# Fitting a nanobody to the RecJ exonuclease

How can a binder cover a surface where greasy side chains lie among charged and polar ones? Burying hydrocarbon is favorable, but a polar group stripped of water needs a new partner. A site made mostly of strands on RecJ, a single-stranded-DNA exonuclease from Gammaproteobacteria, poses this problem to a nanobody. All structures and binding effects here are computed, not measured in a laboratory.

Target sequence: MTEWLDPALLQGEVVSDGPLAAAEMSMEVAQMLRDAGPWGQMFPEPLFDGRFRLLQQRLVGERHLKVMVEPVDGGPLLDGIAFNVDTSIWPDNGVREVQLAYKLDINEFRGNRSLQLIIDHLWPN

Starting nanobody: EVQLVESGGGVVQPGGSLRLSCAASGFTFSDYDTYWYRQAAGIERELIAAIYDDGSTVYVDSVKGRFTISRDNSENTMYLQMNSLRAEDTGLYYCARGGEVDGGGFYYDGGFSSWGQGTLVTVSS

This is the structural model for those sequences.
Amino acid sequence: MTEWLDPALLQGEVVSDGPLAAAEMSMEVAQMLRDAGPWGQMFPEPLFDGRFRLLQQRLVGERHLKVMVEPVDGGPLLDGIAFNVDTSIWPDNGVREVQLAYKLDINEFRGNRSLQLIIDHLWPN
Amino acid sequence: EVQLVESGGGVVQPGGSLRLSCAASGFTFSDYDTYWYRQAAGIERELIAAIYDDGSTVYVDSVKGRFTISRDNSENTMYLQMNSLRAEDTGLYYCARGGEVDGGGFYYDGGFSSWGQGTLVTVSS
Repeated sequence: MTEWLDPALLQGEVVSDGPLAAAEMSMEVAQMLRDAGPWGQMFPEPLFDGRFRLLQQRLVGERHLKVMVEPVDGGPLLDGIAFNVDTSIWPDNGVREVQLAYKLDINEFRGNRSLQLIIDHLWPN
Repeated sequence: EVQLVESGGGVVQPGGSLRLSCAASGFTFSDYDTYWYRQAAGIERELIAAIYDDGSTVYVDSVKGRFTISRDNSENTMYLQMNSLRAEDTGLYYCARGGEVDGGGFYYDGGFSSWGQGTLVTVSS
């Protein structure tokens, strides 16, 4: 089930599991995904895609991009982190909309839980 | 020790106003991104507003134009001014401090450092 598309197509394409609706960007769905694991090479963790307004961006830890985003069609405010971005490109304050490929994650600290996006890829839109 | 204490909740009629306060100790608000969350009965805690270390702000669509996040650095206090309140604004309101990416970290702490009971806002006729 991990066969790739035609090699000529892979150069310009990121394979995703498709979009989440705004109502699905929730702690409940994130918990269901965590409970559906374990994820591994044969069953990779789901990767979603979508368009988001980029409301805030900044570098943290020299090369990680911390963002605040909102689905373009409305929905929750979502924290996100993209690790090891190309700092010659990001941050780019002229970018107001992005396409993201992301995992839906739960950040848990001292019994408190919050929803976050772990961003595998981001593109200006 | 880091502590965040919410206050200013109460009972108000629809269309009314309240101002919530978040007093901080053990850190300086202007050094961190800080947030307001709310939680209605039976619903997940949701992020509704953020104020960043540079003073910029973001809001979820359902509160834009009605709520204003701010801070007074001389009092080390963050505020949420809530105007034109609606029944759906009823819930517990929590303030939170943004975390940092930990040393090997894939995560940042967008959650709560010192979780009290929150401050209850009830909007009813």

Numbering runs sequentially along each chain and follows no antibody convention. Each candidate makes swaps in the working design, the best nanobody so far, within its binding loops CDR1, CDR2 and CDR3.

## The CDR2 edge and the glycines of CDR3

What do Tyr52 to His, Ser56 to Asn, Gly105 to Ala and Gly110 to Val do to the interaction? They are predicted to loosen it greatly. Beforehand, Tyr52 rests against target Gln56 and Ser56 hydrogen-bonds to it, while both glycines contribute little contact. The candidate has no reliable pose, and no single swap can be blamed.

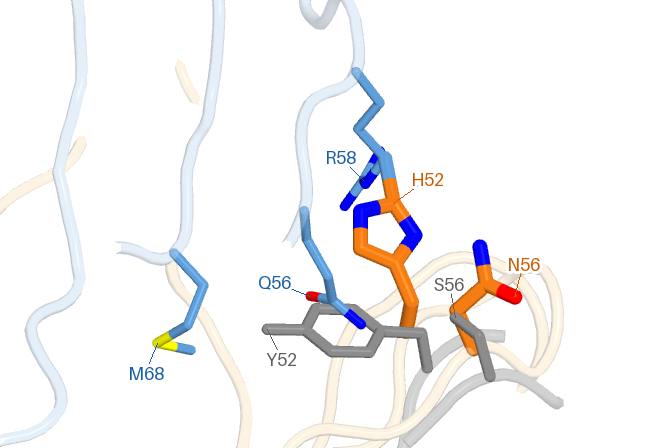
Tyr52 to His and Ser56 to Asn, with old side chains gray, new ones orange, and target Gln56, Arg58 and Met68 blue. The close-ups each come from a single predicted structure, whose polar contacts are dashed; the description keeps to bonds found in a majority of the models.

Does Gly111 to Ser compromise binding? Yes, predicted binding is weaker. Gly111 has no steady partner and the candidate cannot be placed confidently, so contacts offer no explanation. The loop may need glycine's backbone freedom.

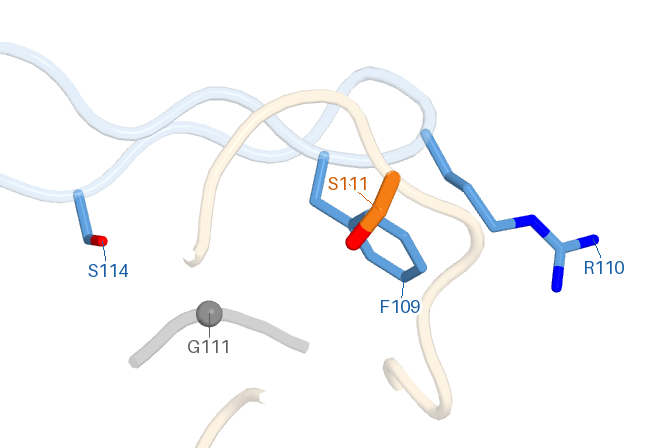
Gly111 to Ser, laid onto the earlier pose, near target Phe109, Arg110 and Ser114.

How do Gly105 to Ser, Tyr108 to Glu, Gly110 to Ile and Phe112 to Tyr affect binding? Computed binding is about unchanged, and the swaps are not kept. Ile110 meets target Ile81 and makes a backbone hydrogen bond to target Asn107. However, position 108 leaves target Asp79, and binder Tyr35 loses its bond to target Lys66. Gains and losses plausibly cancel.

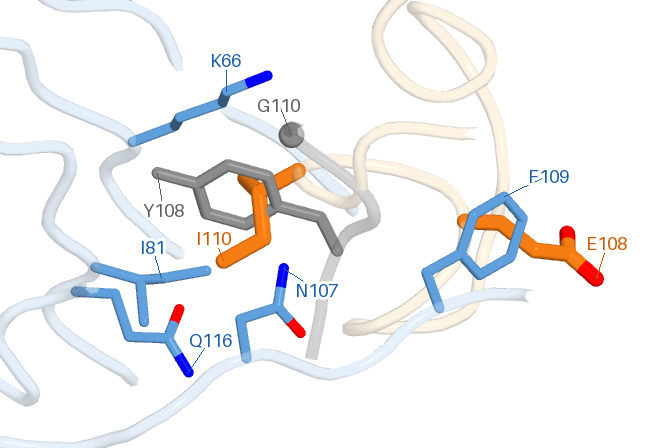
Tyr108 to Glu and Gly110 to Ile, near target Lys66, Ile81 and Asn107.

Is the Tyr52 to Phe candidate going to bind worse? No, it is predicted to bind better, and becomes the working design. The ring keeps target Gln56 and adds target Met68, which binder Tyr35 now also touches. Removing the hydroxyl probably suits this greasy neighbor, outweighing a lost salt bridge between binder Asp53 and target Arg58.

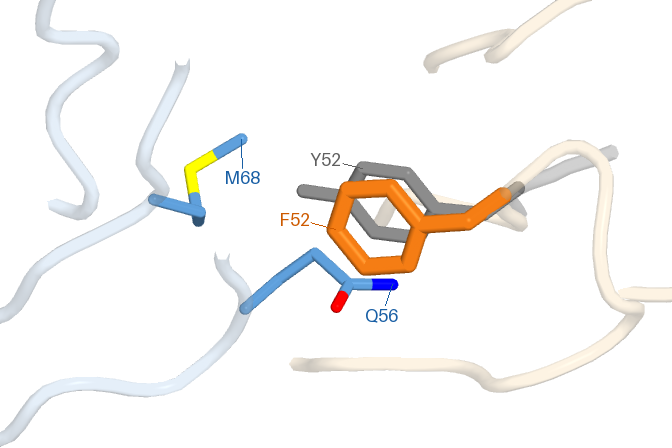
Tyr52 to Phe, beside target Gln56 and Met68.

## Around target Gln56, Arg58 and Met68

What does Asp54 to Ala do to the interaction? It loosens the modelled interaction sharply, leaving no dependable pose. Asp54 only grazes target Gln56, which does not explain so large an effect; its polar side chain may help shape CDR2.

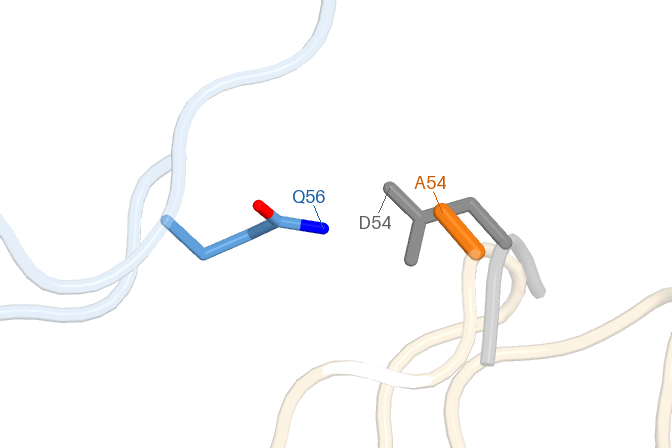
Asp54 to Ala, beside target Gln56.

Do Val58 to Phe, Val101 to Ala, Phe106 to Arg and Gly110 to Asp compromise binding? Yes, severely, by prediction. In the working design, Val58 covers target Leu55, Val101 meets target Val60 and His64, and Phe106 lies against target Lys66. Arginine might repel that lysine, but four swaps and an uncertain pose leave the cause open.

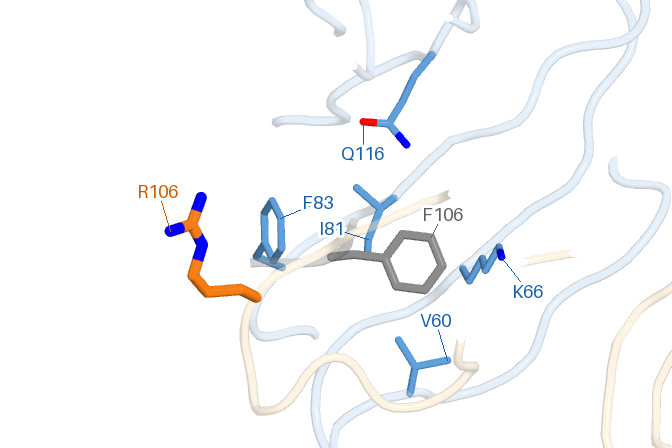
Phe106 to Arg, near target Val60, Lys66 and Phe83.

What does Phe52 to Gly do to binding? It is expected to impair binding greatly, and no trustworthy pose emerges. Glycine has nothing to replace the ring against target Gln56 and Met68, suggesting that this packing matters.

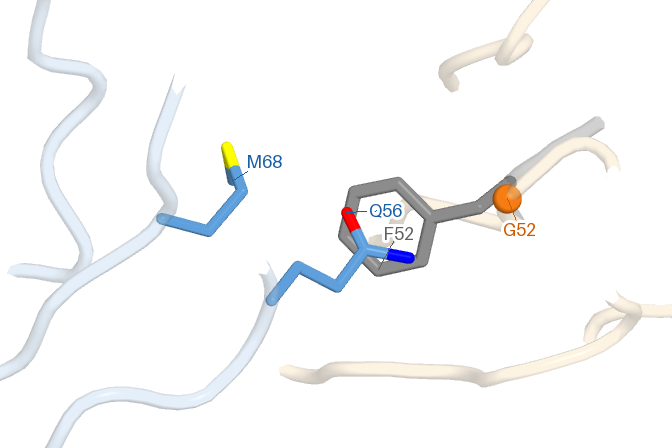
Phe52 to Gly, beside target Gln56 and Met68.

Will a candidate with Tyr35 to His, Phe52 to His, Ser56 to Thr and Tyr107 to Phe bind worse? Yes, far worse in the model, with no settled pose. Tyr35 hydrogen-bonds to target Lys66 and shares target Met68 with Phe52. Smaller, more polar histidines may serve that patch poorly, though neither is tested alone.

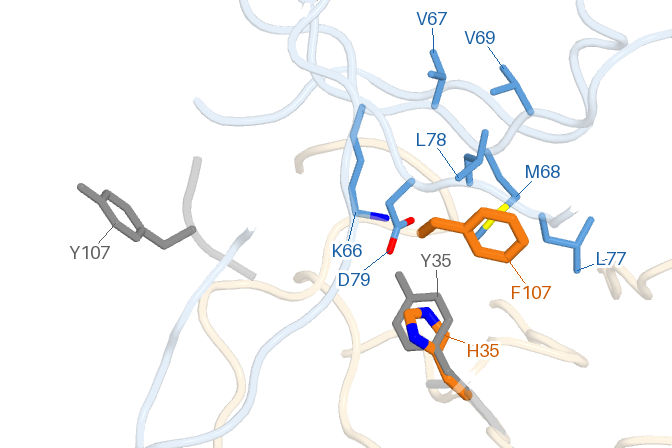
Tyr107 to Phe and Tyr35 to His, laid onto the earlier pose, with target Lys66, Met68 and Asp79.

What does Asp33 to Leu do to the interaction? The predicted interaction becomes much looser, and the pose uncertain. Asp33, in CDR1, forms a salt bridge with target Arg58. Leucine is similar in shape but uncharged, so the lost pairing is the likely cause.

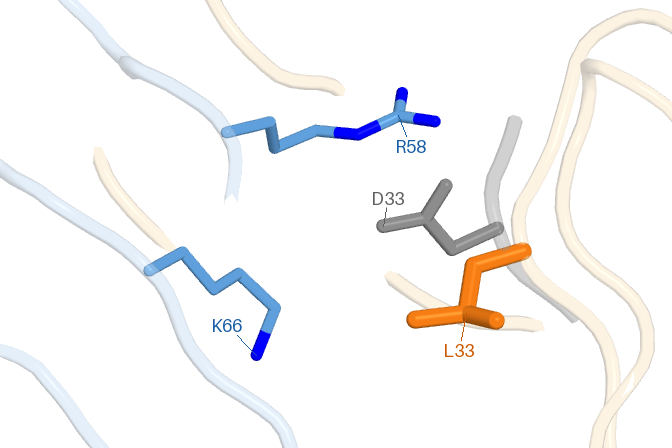
Asp33 to Leu, near target Arg58 and Lys66.

## CDR3 and the CDR2 turn

Does Phe112 to Val compromise binding? It doesn't; predicted binding strengthens, and the swap joins the working design. Phenylalanine leans on target Asn112, whereas valine sits against target Ser114 in a shifted pose. The compact side chain may fit this strand better, although binder Tyr35 and Phe106 lose their packing against target Met68 and Lys66, respectively.

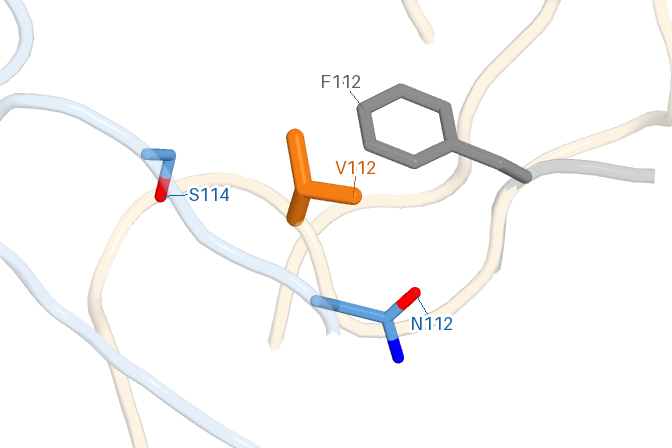
Phe112 to Val, beside target Asn112 and Ser114.

How do Ser56 to Trp, Thr57 to Ile, Val101 to Pro and Phe106 to Trp affect binding? They badly impair computed binding. Ser56 only brushes target Gln56, but Trp56 lies among target Lys66, Asp79, Asn107, Ser114 and Gln116, and Ile57 reaches target Phe109. These contacts belong to a different pose, so they cannot be read as additions to the old interface.

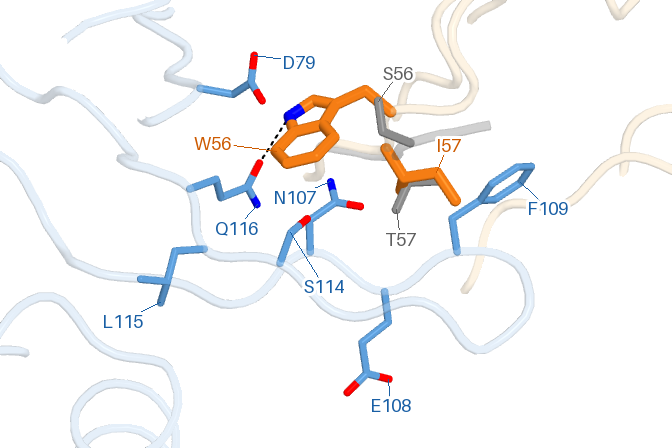
Ser56 to Trp and Thr57 to Ile, near target Asn107, Phe109 and Gln116.

Is a candidate with Ser56 to Trp, Asp102 to Ser, Gly104 to Ser and Phe106 to Trp going to bind worse? Yes, it is predicted to be far worse, and has no reliable placement. None of the replaced residues grips the target, so lost contacts do not explain this. The bulky tryptophans may be hard to accommodate.

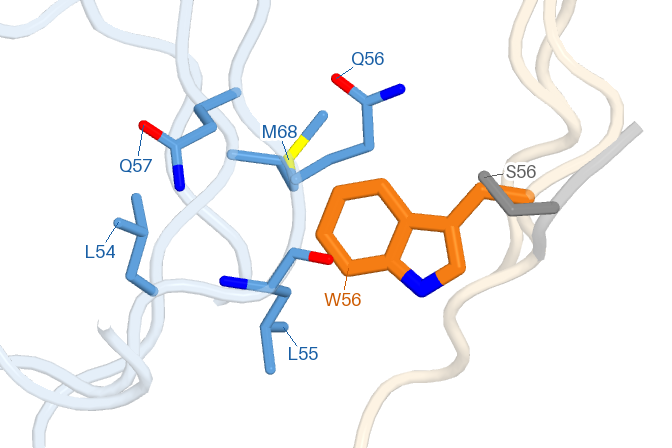
Ser56 to Trp, laid onto the earlier pose, near target Leu55, Gln56 and Met68.

What do Asp53 to Ile, Asp54 to Asn, Ser56 to Ala and Gly110 to Arg do to the interaction? They tighten the modelled interaction, and all are carried forward. The CDR2 positions touch the target lightly before and after. Where glycine merely skimmed the surface, Arg110 forms a salt bridge with target Asp105 and lies along target Asn107 and Gln116, hydrogen-bonding to both. Arginine's reach and charge suit this polar patch, though this candidate cannot separate its effect from the others.

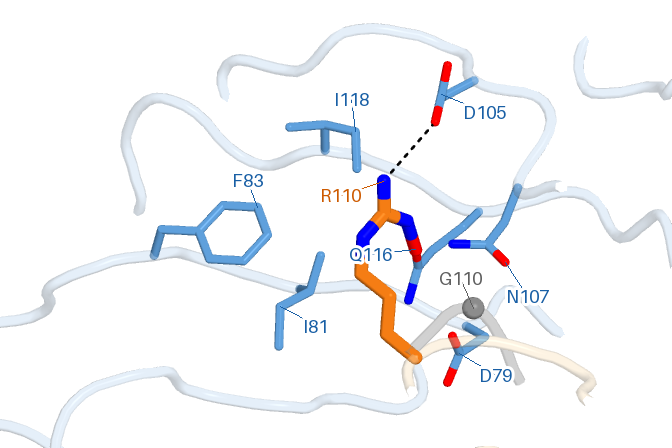
Gly110 to Arg, among target Asp105, Asn107 and Gln116.

## The target strands bearing Leu55, Asp105 and Ser114

Do Ala56 to Trp, Val58 to Ile, Val101 to Pro and Arg110 to Gly compromise binding? Yes, predicted binding suffers greatly, with no convincing pose. Glycine cannot bridge to target Asp105, and the valines covering target Leu55 and Val60 change too, so the damage may be shared.

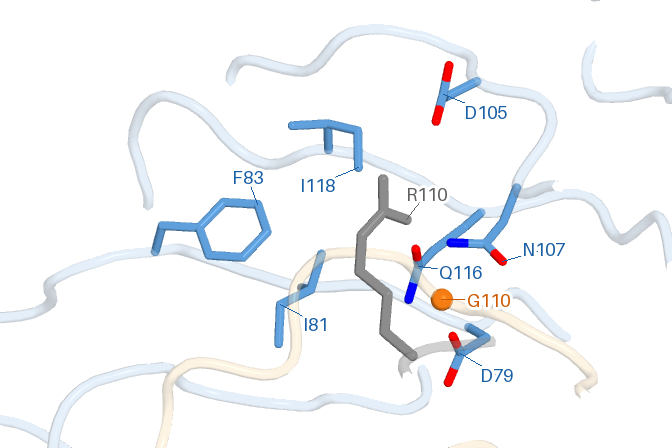
Arg110 to Gly, laid onto the earlier pose, near target Asp105, Asn107 and Gln116.

What do Ile53 to Asp, Val58 to Phe, Val101 to Pro and Arg110 to Gly do to binding? They are expected to impair it heavily. In a shifted pose, Asp53 pairs with target Arg58, Pro101 moves onto that arginine, and Phe58 spreads from target Leu55 to Leu77. Yet position 110 loses its partners, and binder Glu44 leaves target Ser26 and Met27. The gains apparently fail to compensate.

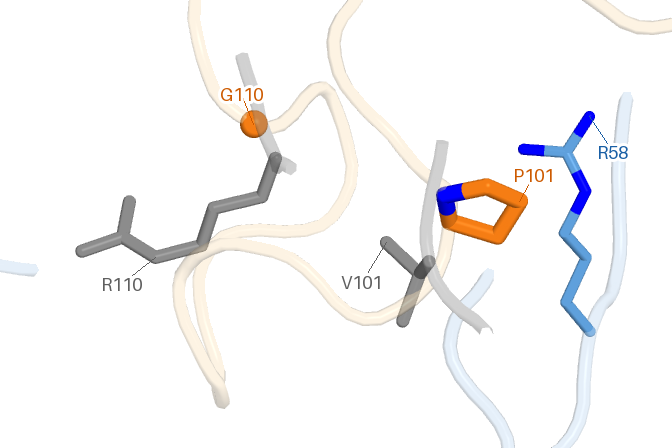
Arg110 to Gly and Val101 to Pro, with target Arg58.

Will the Val112 to Leu candidate bind worse? Yes, much worse by prediction. Valine nestles against target Ser114 and bonds to it through the backbone, while leucine holds no steady contact. The pose shifts and binder Arg110 loses target Asp105 and Gln116, although CDR1 gains contacts. Leucine's longer, differently branched side chain may unseat the loop.

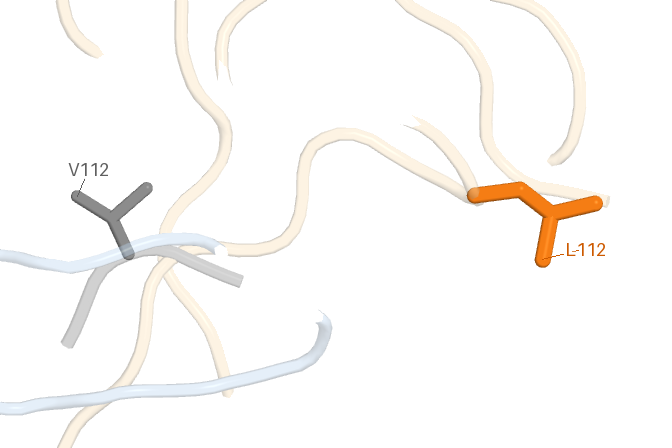
Val112 to Leu, with no target residue close enough to draw.

What do Arg110 to Leu, Gly111 to Ser, Val112 to Phe and Ser113 to Thr do to the interaction? They loosen the computed interaction greatly. Leu110 trades arginine's polar network for contact with target Asp79, whose charge it cannot satisfy. Phe112 bonds through its backbone to target Asn112 instead of Ser114, and position 113 loses target Phe109. Any of these changes could contribute.

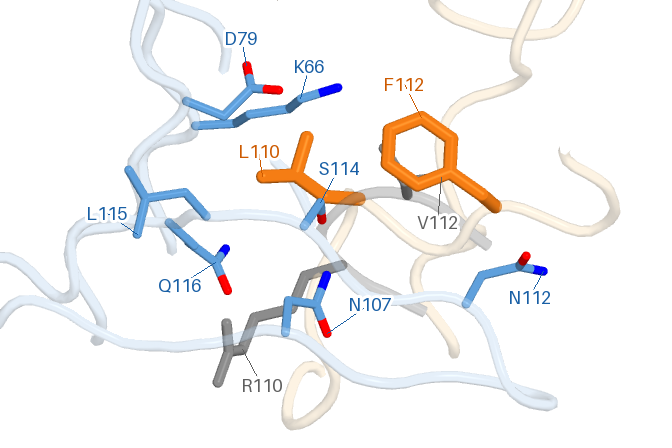
Arg110 to Leu and Val112 to Phe, near target Asp79, Asn112 and Ser114.

Does Arg110 to Trp compromise binding? Yes, predicted binding falls steeply. Tryptophan finds target Val60, His64, Ile81 and Phe83 but abandons target Asp105, Asn107 and Gln116. This lone swap isolates the position and suggests that broad packing cannot replace arginine's charge and hydrogen bonds.

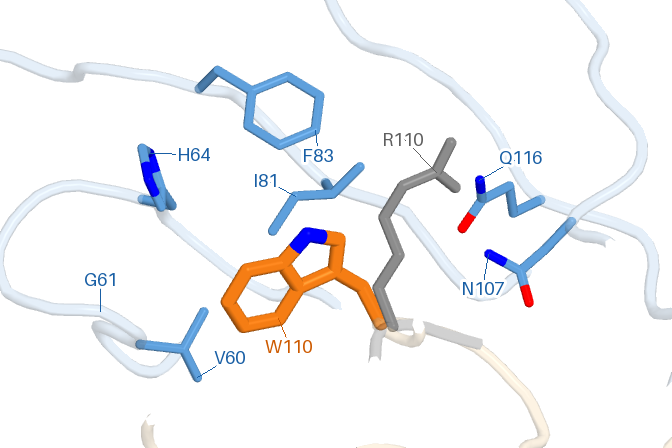
Arg110 to Trp, near target Val60, His64, Ile81 and Phe83.

## The whole interface

The best design carries Tyr52 to Phe, Asp53 to Ile, Asp54 to Asn, Ser56 to Ala, Gly110 to Arg and Phe112 to Val. It is predicted to bind far better than the start, with a confidently modelled interface.

Its sequence: EVQLVESGGGVVQPGGSLRLSCAASGFTFSDYDTYWYRQAAGIERELIAAIFINGATVYVDSVKGRFTISRDNSENTMYLQMNSLRAEDTGLYYCARGGEVDGGGFYYDRGVSSWGQGTLVTVSS

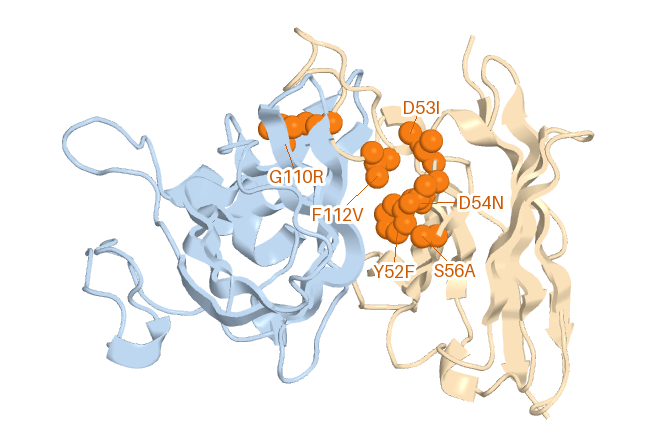
The final complex, with the target pale blue, the binder pale orange, and side chains that differ from the start as orange spheres.

In CDR3, the predictions favor arginine at binder position 110, facing target Asp105, Asn107 and Gln116, followed by glycine at 111 and a compact valine at 112 against target Ser114. In the other loops, they favor phenylalanine at 52 over target Gln56 and Met68, an acidic residue at 33 for target Arg58, and perhaps a small polar residue at 54.

Binder Val58 and Val101 cover target Leu55 and Val60, though neither is varied alone. The unvaried framework also takes part: Glu44 bonds to the backbone of target Met27 and Glu28, and Leu47 covers target Met68 and Leu77.

The predictions argue against removing the binder's ring at 52 or charge at 33, and against alanine at 54, tryptophan at 110, serine at 111 or leucine at 112. Tryptophan at 56 and proline at 101 are suspect, but appear only alongside other swaps. Overall, they favor matched charges and closely fitting side chains over added bulk.